The binder covered a mixed surface on an AraC effector-binding domain-containing protein from Paenibacillus, where helices, strands and short loops brought nonpolar side chains together with several charged ones. It was a 64-residue minibinder that met this surface with a helix, several strands and their adjoining loops.

Target sequence: MSDAVHIRDMMEVRRTKVGAIRCVGFQGSGPADEKRLFGELEARLHDISPRRSDNPHLIVIPNGLIVAVEVDEAGPVPEGAVAFTIPEDEYIVFRFEEKYIGDFWSSICSAENRRLYPFDLDRPRFEIFAPHLQPEGMTEWYFPVKRNELHAE

Starting binder sequence: LSERARRVLDDVARNFRLPAEALQATEEDGDVSLWIRLENGMVIYTRVSPEGRVRMQPWEGGPQ

Folding the sequences together gives this model.
């Protein structure tokens, strides 16, 4: 019996509409690049302007991983950086203590939870590293709501 | 794999209730990276730092 069943009792789930988020940052090819991308953002943060905040955004897309910060408007993208806009969309947001992240992923990916929380892994999902979550050891994951559309696969 | 990387792999496999064969591990400068194949076909990437910080992410591409 996995702790995955118990994570539903230890997390908060909400559904919310989020406006588009314009980001500038650094892109890699997959999750193995995550640590390097955070390092690049930290080292090059001063090159990204005008920032709306310094909060890192971890953005997962079908062909990559982006670590970025929100900017107020589009402008010249620094050498080696990319611009990416997180789409305005409806999201399922999972909030839980970061120490349960293993239990979260093992549980949420189960067939039962995939039916309960119809999220779409083919569209951008993201995490914002906000100061109000960090001291509490909390994380929030934003998943776009799965649409009832014709299957691509 | 180092002794620490083996312990990390075993701990993660136990947490996911999977046999070690469901995981692929690499090690680089103390980081232990694991690709976990779940029974439903989902793949999860996990990285454990020398300090013990854990990051996990579902990933469709899977390991190499």
């Amino acid at each position: 019996m996995s702790d995955a069943v118990h994570i539903r009792d230890m997390m908060e789930v909400r559904r919310t509409k989020v406006g588009a988020i314009r980001c500038v940052g650094f892109q890699g090819s997959g999750p193995a690049d995550e640590k390097r991308l955070f390092g690049e953002l930290e080292a090059r943060l001063h090159d990204i302007s005008p920032r709306r905040s310094d909060n890192p955004h971890l953005i997962v897309i079908p062909n990559g991983l982006i670590v970025a910060v929100e900017v107020d408007e589009a402008g010249p993208v620094p050498e080696g950086a990319v611009a990416f806009t997180i789409p305005e969309d409806e999201y399922i947001v999972f909030r839980f203590e970061e120490k349960y992240i293993g239990d979260f992923w093992s549980s949420i990916c189960s067939a039962e939870n995939r039916r309960l929380y119809p999220f779409d892994l083919d569209r951008p999902r993201f995490e914002i590293f906000a100061p109000h979550l960090q001291p509490e050891g909390m994380t929030e994951w934003y998943f776009p709501v799965k649409r009832n559309e014709l299957h691509a696969e | 794999l180092s002794e620490r990387a083996r312990r990390v792999l075993d701990d993660v496999a136990r947490n996911f209730r999977l046999p070690a064969e469901a995981l692929q591990a690499t090690e680089e400068d103390g980081d232990v990276s694991l690709w976990i194949r779940l029974e439903n076909g989902m793949v999860i990437y996990t990285r454990v730092s020398p300090e013990g910080r854990v990051r996990m992410q579902p990933w469709e591409g899977g390991p190499q």

All structures, and all verdicts on whether a swap strengthened, weakened or maintained binding, came from computation rather than measurement. Each variant was made from the best design so far and compared with it.

The first swap was Ile44→Pro, in the binder's third strand, where isoleucine had rested against target Trp105. The variant ranked lower and could not be placed reliably on the target. Proline lacks a backbone amide hydrogen, so it may have disturbed the strand as well as removing a nonpolar contact.

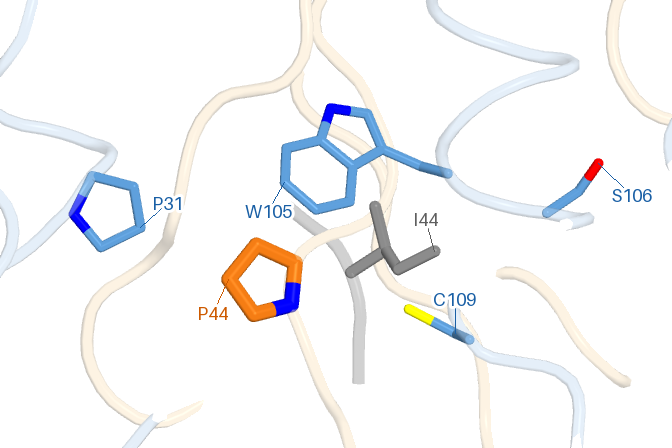
Ile44→Pro is laid onto the earlier pose near target Pro31, Trp105 and Cys109, with the old side chain gray, the new one orange and target residues blue. Only one of the repeated predictions is pictured each time, with dashes for its possible hydrogen bonds; the text goes by what most predictions agree on, which may be fewer bonds.

Phe16→Thr/Tyr45→Ala/Glu60→Lys altered binder residues that had touched target Ser106, covered target Pro31 and Ala32, and sat near the like-charged target Asp122, respectively. Predicted binding was weaker, and no dependable pose emerged. Losing the aromatic rings plausibly outweighed any relief of charge repulsion, although the effects could not be separated.

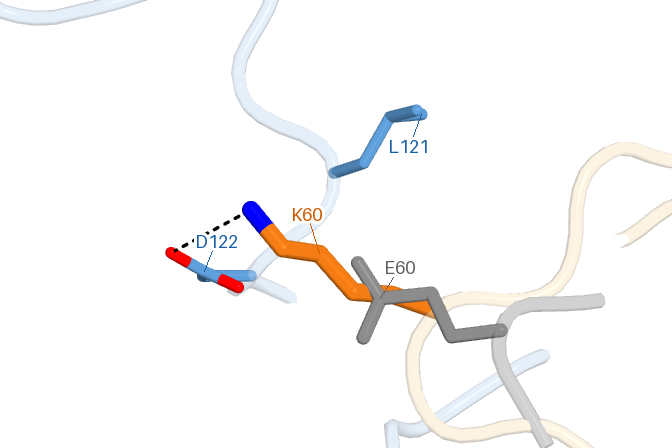
Glu60→Lys is shown with target Leu121 and Asp122.

Gln57→Met changed a residue in the binder's fourth strand that lay against target Pro31 and Trp141. The variant ranked about the same and was not kept. Methionine touched the same partners. Elsewhere, binder Arg47 traded its contact with target Lys35 for a salt bridge to target Glu34, and binder Glu60 paired with target Arg125, with no evident net benefit.

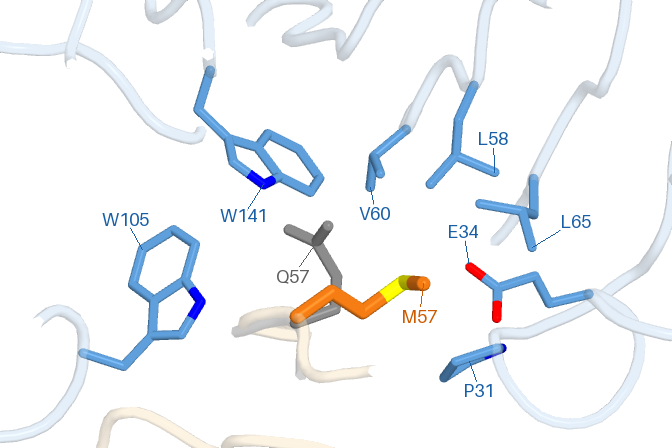
Gln57→Met is shown among target Pro31, Val60, Leu65 and Trp141.

In the binder's second strand, Asp31→Trp replaced an acid that had formed a salt bridge with target Lys35. The swap was computed to be unfavorable, and the binder's placement became uncertain. A bulky neutral ring was probably a poor substitute for a charge complementary to the lysine.

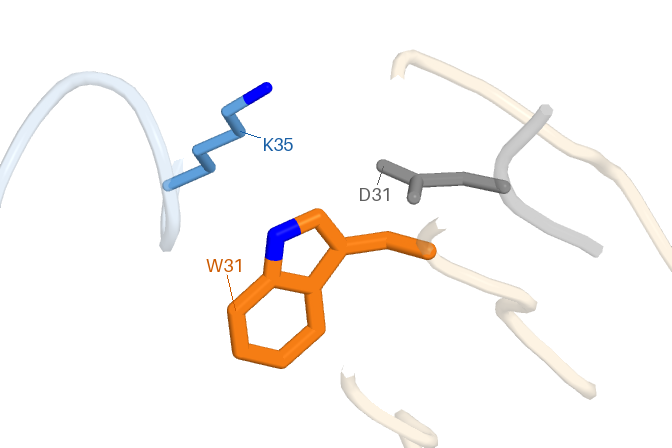
Asp31→Trp is shown beside target Lys35.

Asn15→Gln lengthened a side chain on the binder's helix that had only grazed target Gly102 and Asp103. This variant ranked higher and became the best design so far. Glutamine settled against Gly102 and hydrogen-bonded to Asp103, suggesting that the extra methylene brought its amide within reach of the target helix.

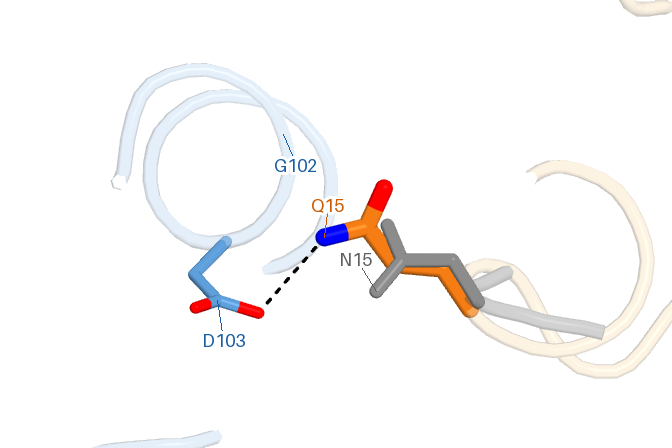
Asn15→Gln is shown with target Gly102 and Asp103.

In Ala22→Val/Tyr45→Phe/Pro50→Lys, only the tyrosine had been in steady contact with the target, at Pro31 and Ala32. The combination was predicted to stabilize the complex, and all three swaps were carried forward. Phenylalanine kept the tyrosine's partners, binder Val22 and Lys50 made no lasting contact, and binder Trp59 now reached target Leu65. A ring without a hydroxyl may have suited this nonpolar spot, but the other swaps could also have helped through the binder's fold.

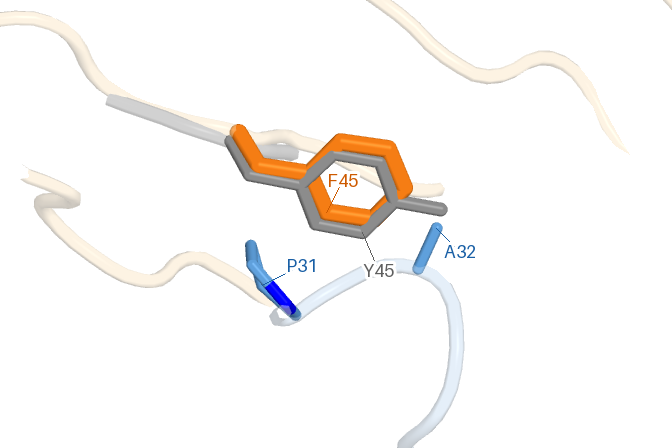
Tyr45→Phe is shown against target Pro31 and Ala32.

Pro58→Thr replaced a binder proline that had leaned on target Trp105 and made a backbone hydrogen bond to target Arg125. Predicted binding was much weaker, with no trustworthy arrangement of the complex. The rigid proline ring may have been shaping the end of the fourth strand to fit the target.

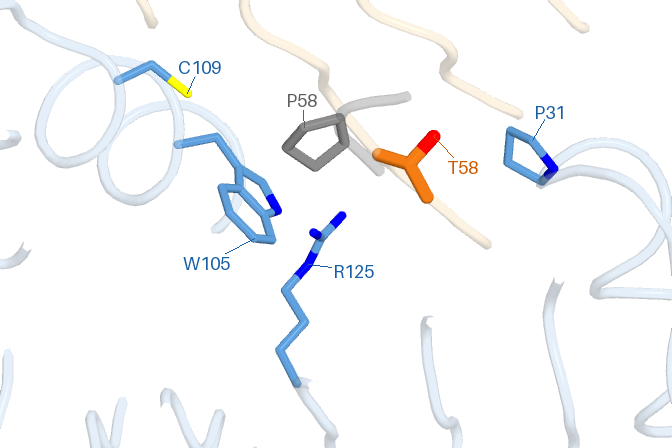
Pro58→Thr is laid onto the earlier pose near target Trp105, Cys109 and Arg125.

Gln15→Asp/Phe16→Tyr/Arg53→Phe changed binder residues that had touched target Gly102, touched target Ser106 and formed a salt bridge with target Glu98, respectively. The result was expected to be a weaker binder. Its Asp15 and Phe53 had no stable contacts, while its Tyr16 lay against target Gly102. Loss of the glutamine's contact or the shift of the aromatic ring could have contributed, as could the missing salt bridge.

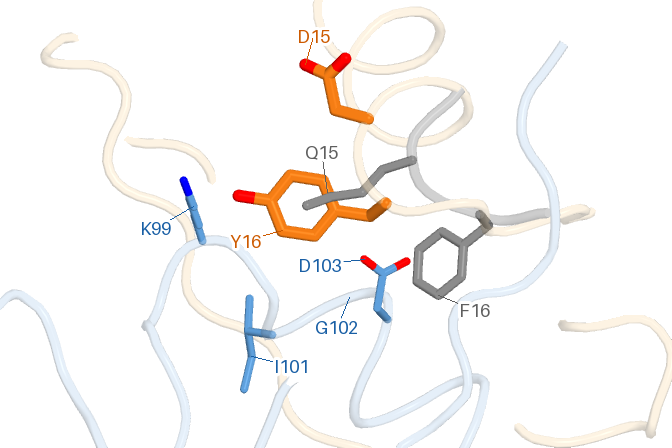
Phe16→Tyr and Gln15→Asp are shown near target Ile101, Gly102 and Asp103, with the old binder laid onto the new pose.

Arg53→Lys changed only the binder arginine paired with target Glu98. The ranking was essentially unchanged, and arginine stayed. Lysine made no persistent target contact, which suggested that this salt bridge mattered little and was unlikely by itself to explain the preceding result.

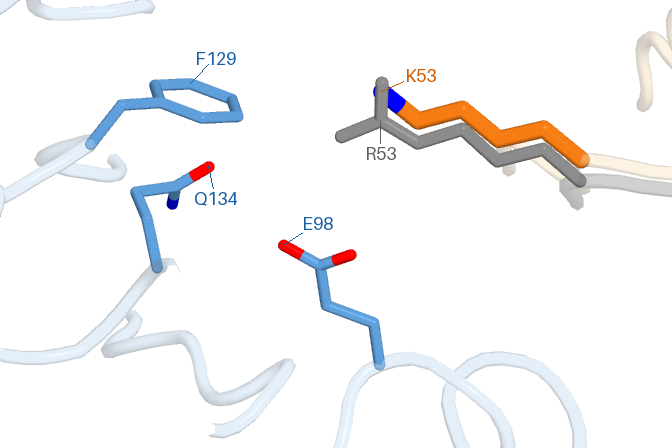
Arg53→Lys is shown with target Glu98, Phe129 and Gln134.

In a binder loop, Asn40→Trp replaced a side chain hydrogen-bonded to the backbone of target Cys109. Predicted binding held about level, and the swap was not adopted. Tryptophan rested against the same cysteine, so nonpolar contact may have roughly compensated for the hydrogen bond.

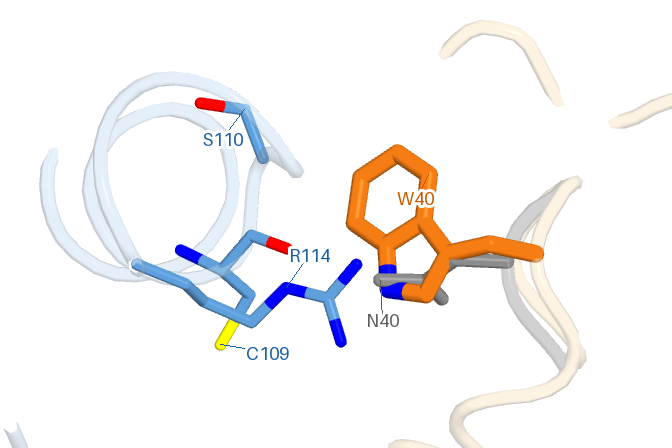
Asn40→Trp is shown near target Cys109, Ser110 and Arg114.

Gln57→Met was then tried in a binder that now carried Gln15, Val22, Phe45 and Lys50. Here the glutamine at position 57 had touched target Pro31, Val60 and Trp141 and hydrogen-bonded to target Arg125. The variant ranked far higher and became the best design so far. Methionine gave up the hydrogen bond but kept the other contacts and added target Leu65. Binder Gln15 gained a backbone hydrogen bond to target Ser106, binder Phe16 reached target Trp105, and binder Trp35 reached target Ala32, while binder Pro58 lost its backbone hydrogen bond to target Arg125.

A flexible nonpolar side chain probably suited this hydrophobic patch and let the wider interface settle. Since the same swap had been neutral in the starting design, its benefit apparently depended on the intervening changes, though which of them mattered was not established.

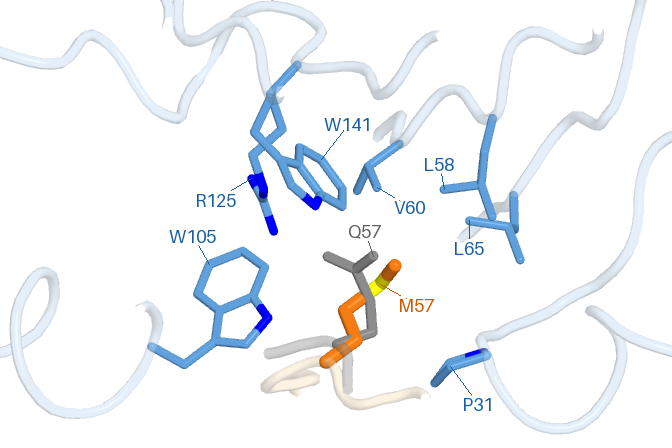
Gln57→Met is shown among target Pro31, Val60, Leu65, Arg125 and Trp141.

Trp59→Leu shrank a binder loop residue that had spread across target Gly30, Pro31, Val60, Gly64 and Leu65. It was computed to be strongly unfavorable. Leucine retained only target Pro31, and binder Trp35 lost its own contact with that proline. Glycines leave backbone exposed for a flat ring to lie on, and leucine was probably too small to span this surface.

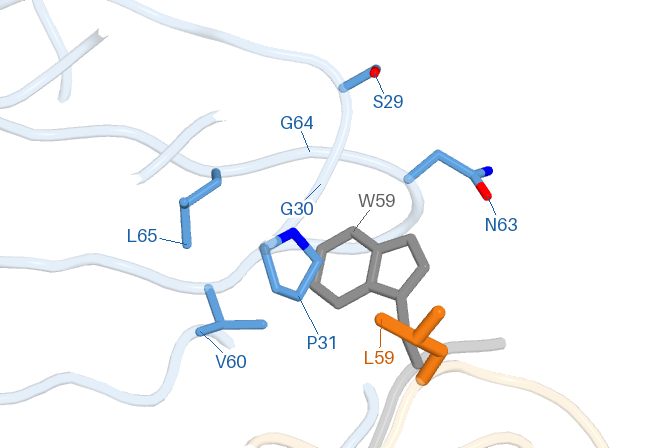
Trp59→Leu is shown with target Gly30, Pro31, Val60, Gly64 and Leu65.

Phe45→Val exchanged the binder ring over target Pro31 and Ala32 for a short, branched side chain. The variant ranked much lower, and its position on the target was unresolved. Valine is nonpolar and generally suits strands, so the likelier problem was lost reach and contact area.

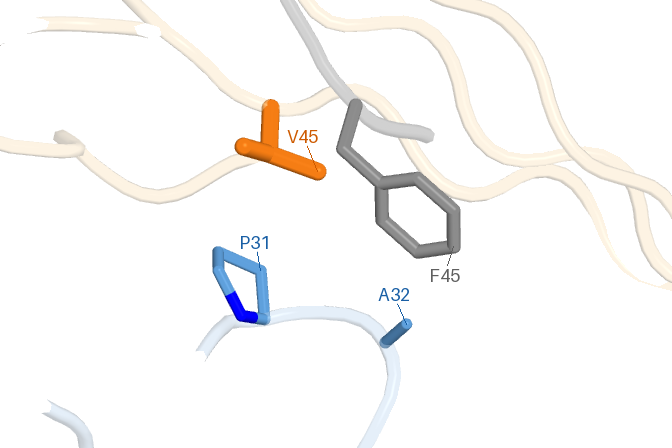
Phe45→Val is shown beside target Pro31 and Ala32.

Phe45→Ser/Arg53→Gln/Met57→Leu changed that same ring, the binder arginine paired with target Glu98, and the binder methionine lying against target Pro31, Val60, Leu65 and Trp141. Together they were predicted to destabilize the complex greatly, leaving no reliable pose to inspect. Given the valine result, removing the ring may have been enough, and the variant could not show whether leucine alone would serve at binder position 57.

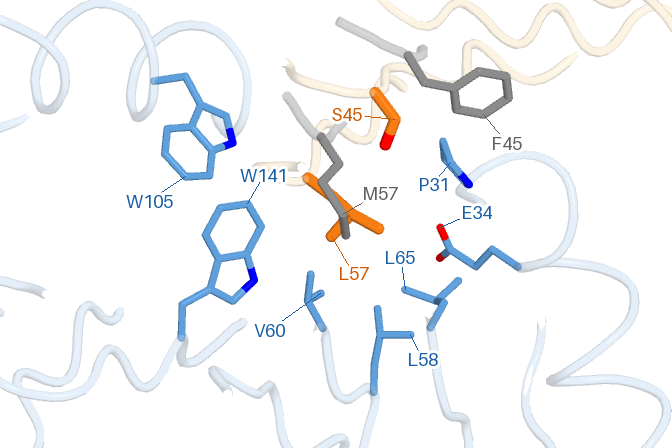
Met57→Leu and Phe45→Ser are shown near target Pro31, Val60, Leu65 and Trp141.

Pro58→Asn returned to the binder proline, which by then touched only target Trp105. The variant was expected to be a far weaker binder. Asparagine nevertheless kept that contact and made backbone and side-chain hydrogen bonds to target Arg125, while binder Trp59 gained target Ser29. However, the contacts of binder Gln15 with target Ser106, binder Phe16 with target Trp105, and binder Trp35 with target Ala32, all of which had arrived with the methionine, disappeared. As with threonine, losing proline's constraint may have changed how the binder sat, at a cost the new hydrogen bonds could not repay.

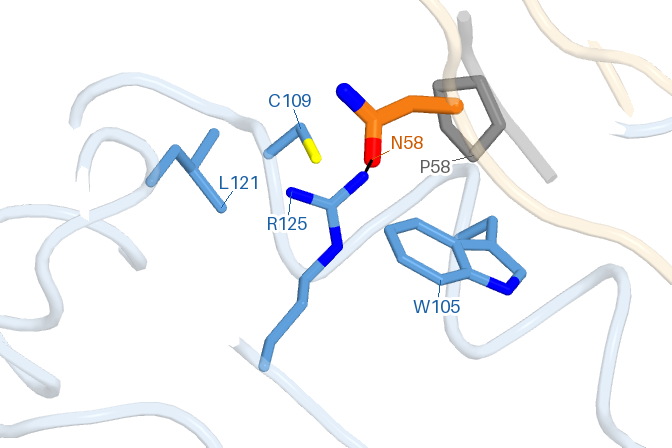
Pro58→Asn is shown with target Trp105, Cys109, Leu121 and Arg125.

Val54→Leu enlarged a fourth-strand binder residue in contact with target Ile101. It was computed to be roughly neutral, so valine remained. Leucine touched the same isoleucine, while binder Trp35 lost target Ala32. The site seemed to tolerate the extra bulk without rewarding it.

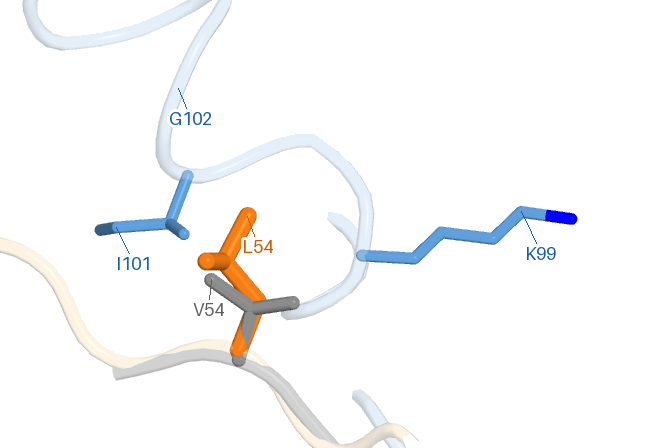
Val54→Leu is shown near target Lys99, Ile101 and Gly102.

Trp59→Met put a flexible chain in place of the binder ring covering target Gly30, Pro31, Val60, Gly64 and Leu65. Predicted binding was far weaker, and the complex could not be modelled with confidence. Together with the leucine result, this suggested that hydrophobicity could not replace the breadth and flatness of tryptophan.

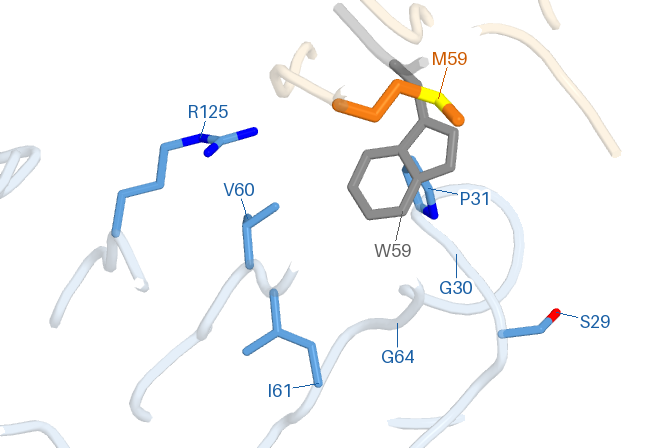
Trp59→Met is shown with target Gly30, Pro31, Val60 and Gly64.

The best design overall was Asn15→Gln/Ala22→Val/Tyr45→Phe/Pro50→Lys/Gln57→Met. It ranked far higher than the starting design, and its interface was predicted with confidence.

Final binder sequence: LSERARRVLDDVARQFRLPAEVLQATEEDGDVSLWIRLENGMVIFTRVSKEGRVRMMPWEGGPQ

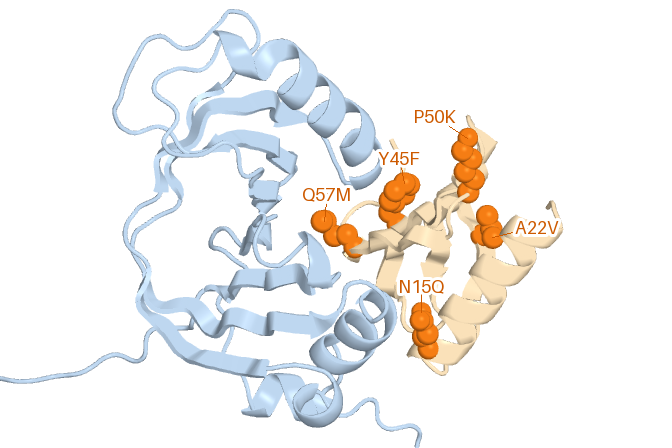
The whole final complex is shown with the target pale blue, the binder pale orange and the side chains that differ from the start as orange spheres.

Taken together, the predictions favored a binder that surrounded target Pro31 and its nonpolar neighbors with large hydrophobic side chains. Binder Trp35 and Phe45 covered target Pro31 and Ala32, flexible binder Met57 reached target Val60, Leu65 and Trp141, and the broad ring of binder Trp59 extended over target Gly30 and Gly64. Proline was preferred at binder position 58, where it joined binder Phe16 and Met56 against target Trp105. At binder position 15, the preference was for a neutral amide long enough to reach the target helix around Gly102.

Among the charged positions, the predictions favored an acid over tryptophan at binder position 31, opposite target Lys35. Binder Arg55 paired with target Glu34 and Glu127, although it, like binder Trp35 and Met56, was never varied. Binder positions 40, 53 and 54 tolerated the single swaps tried. The predictions argued against shrinking the aromatic residues at binder positions 45 and 59, putting proline into the strand at position 44, and giving up the proline at position 58, even in exchange for new hydrogen bonds.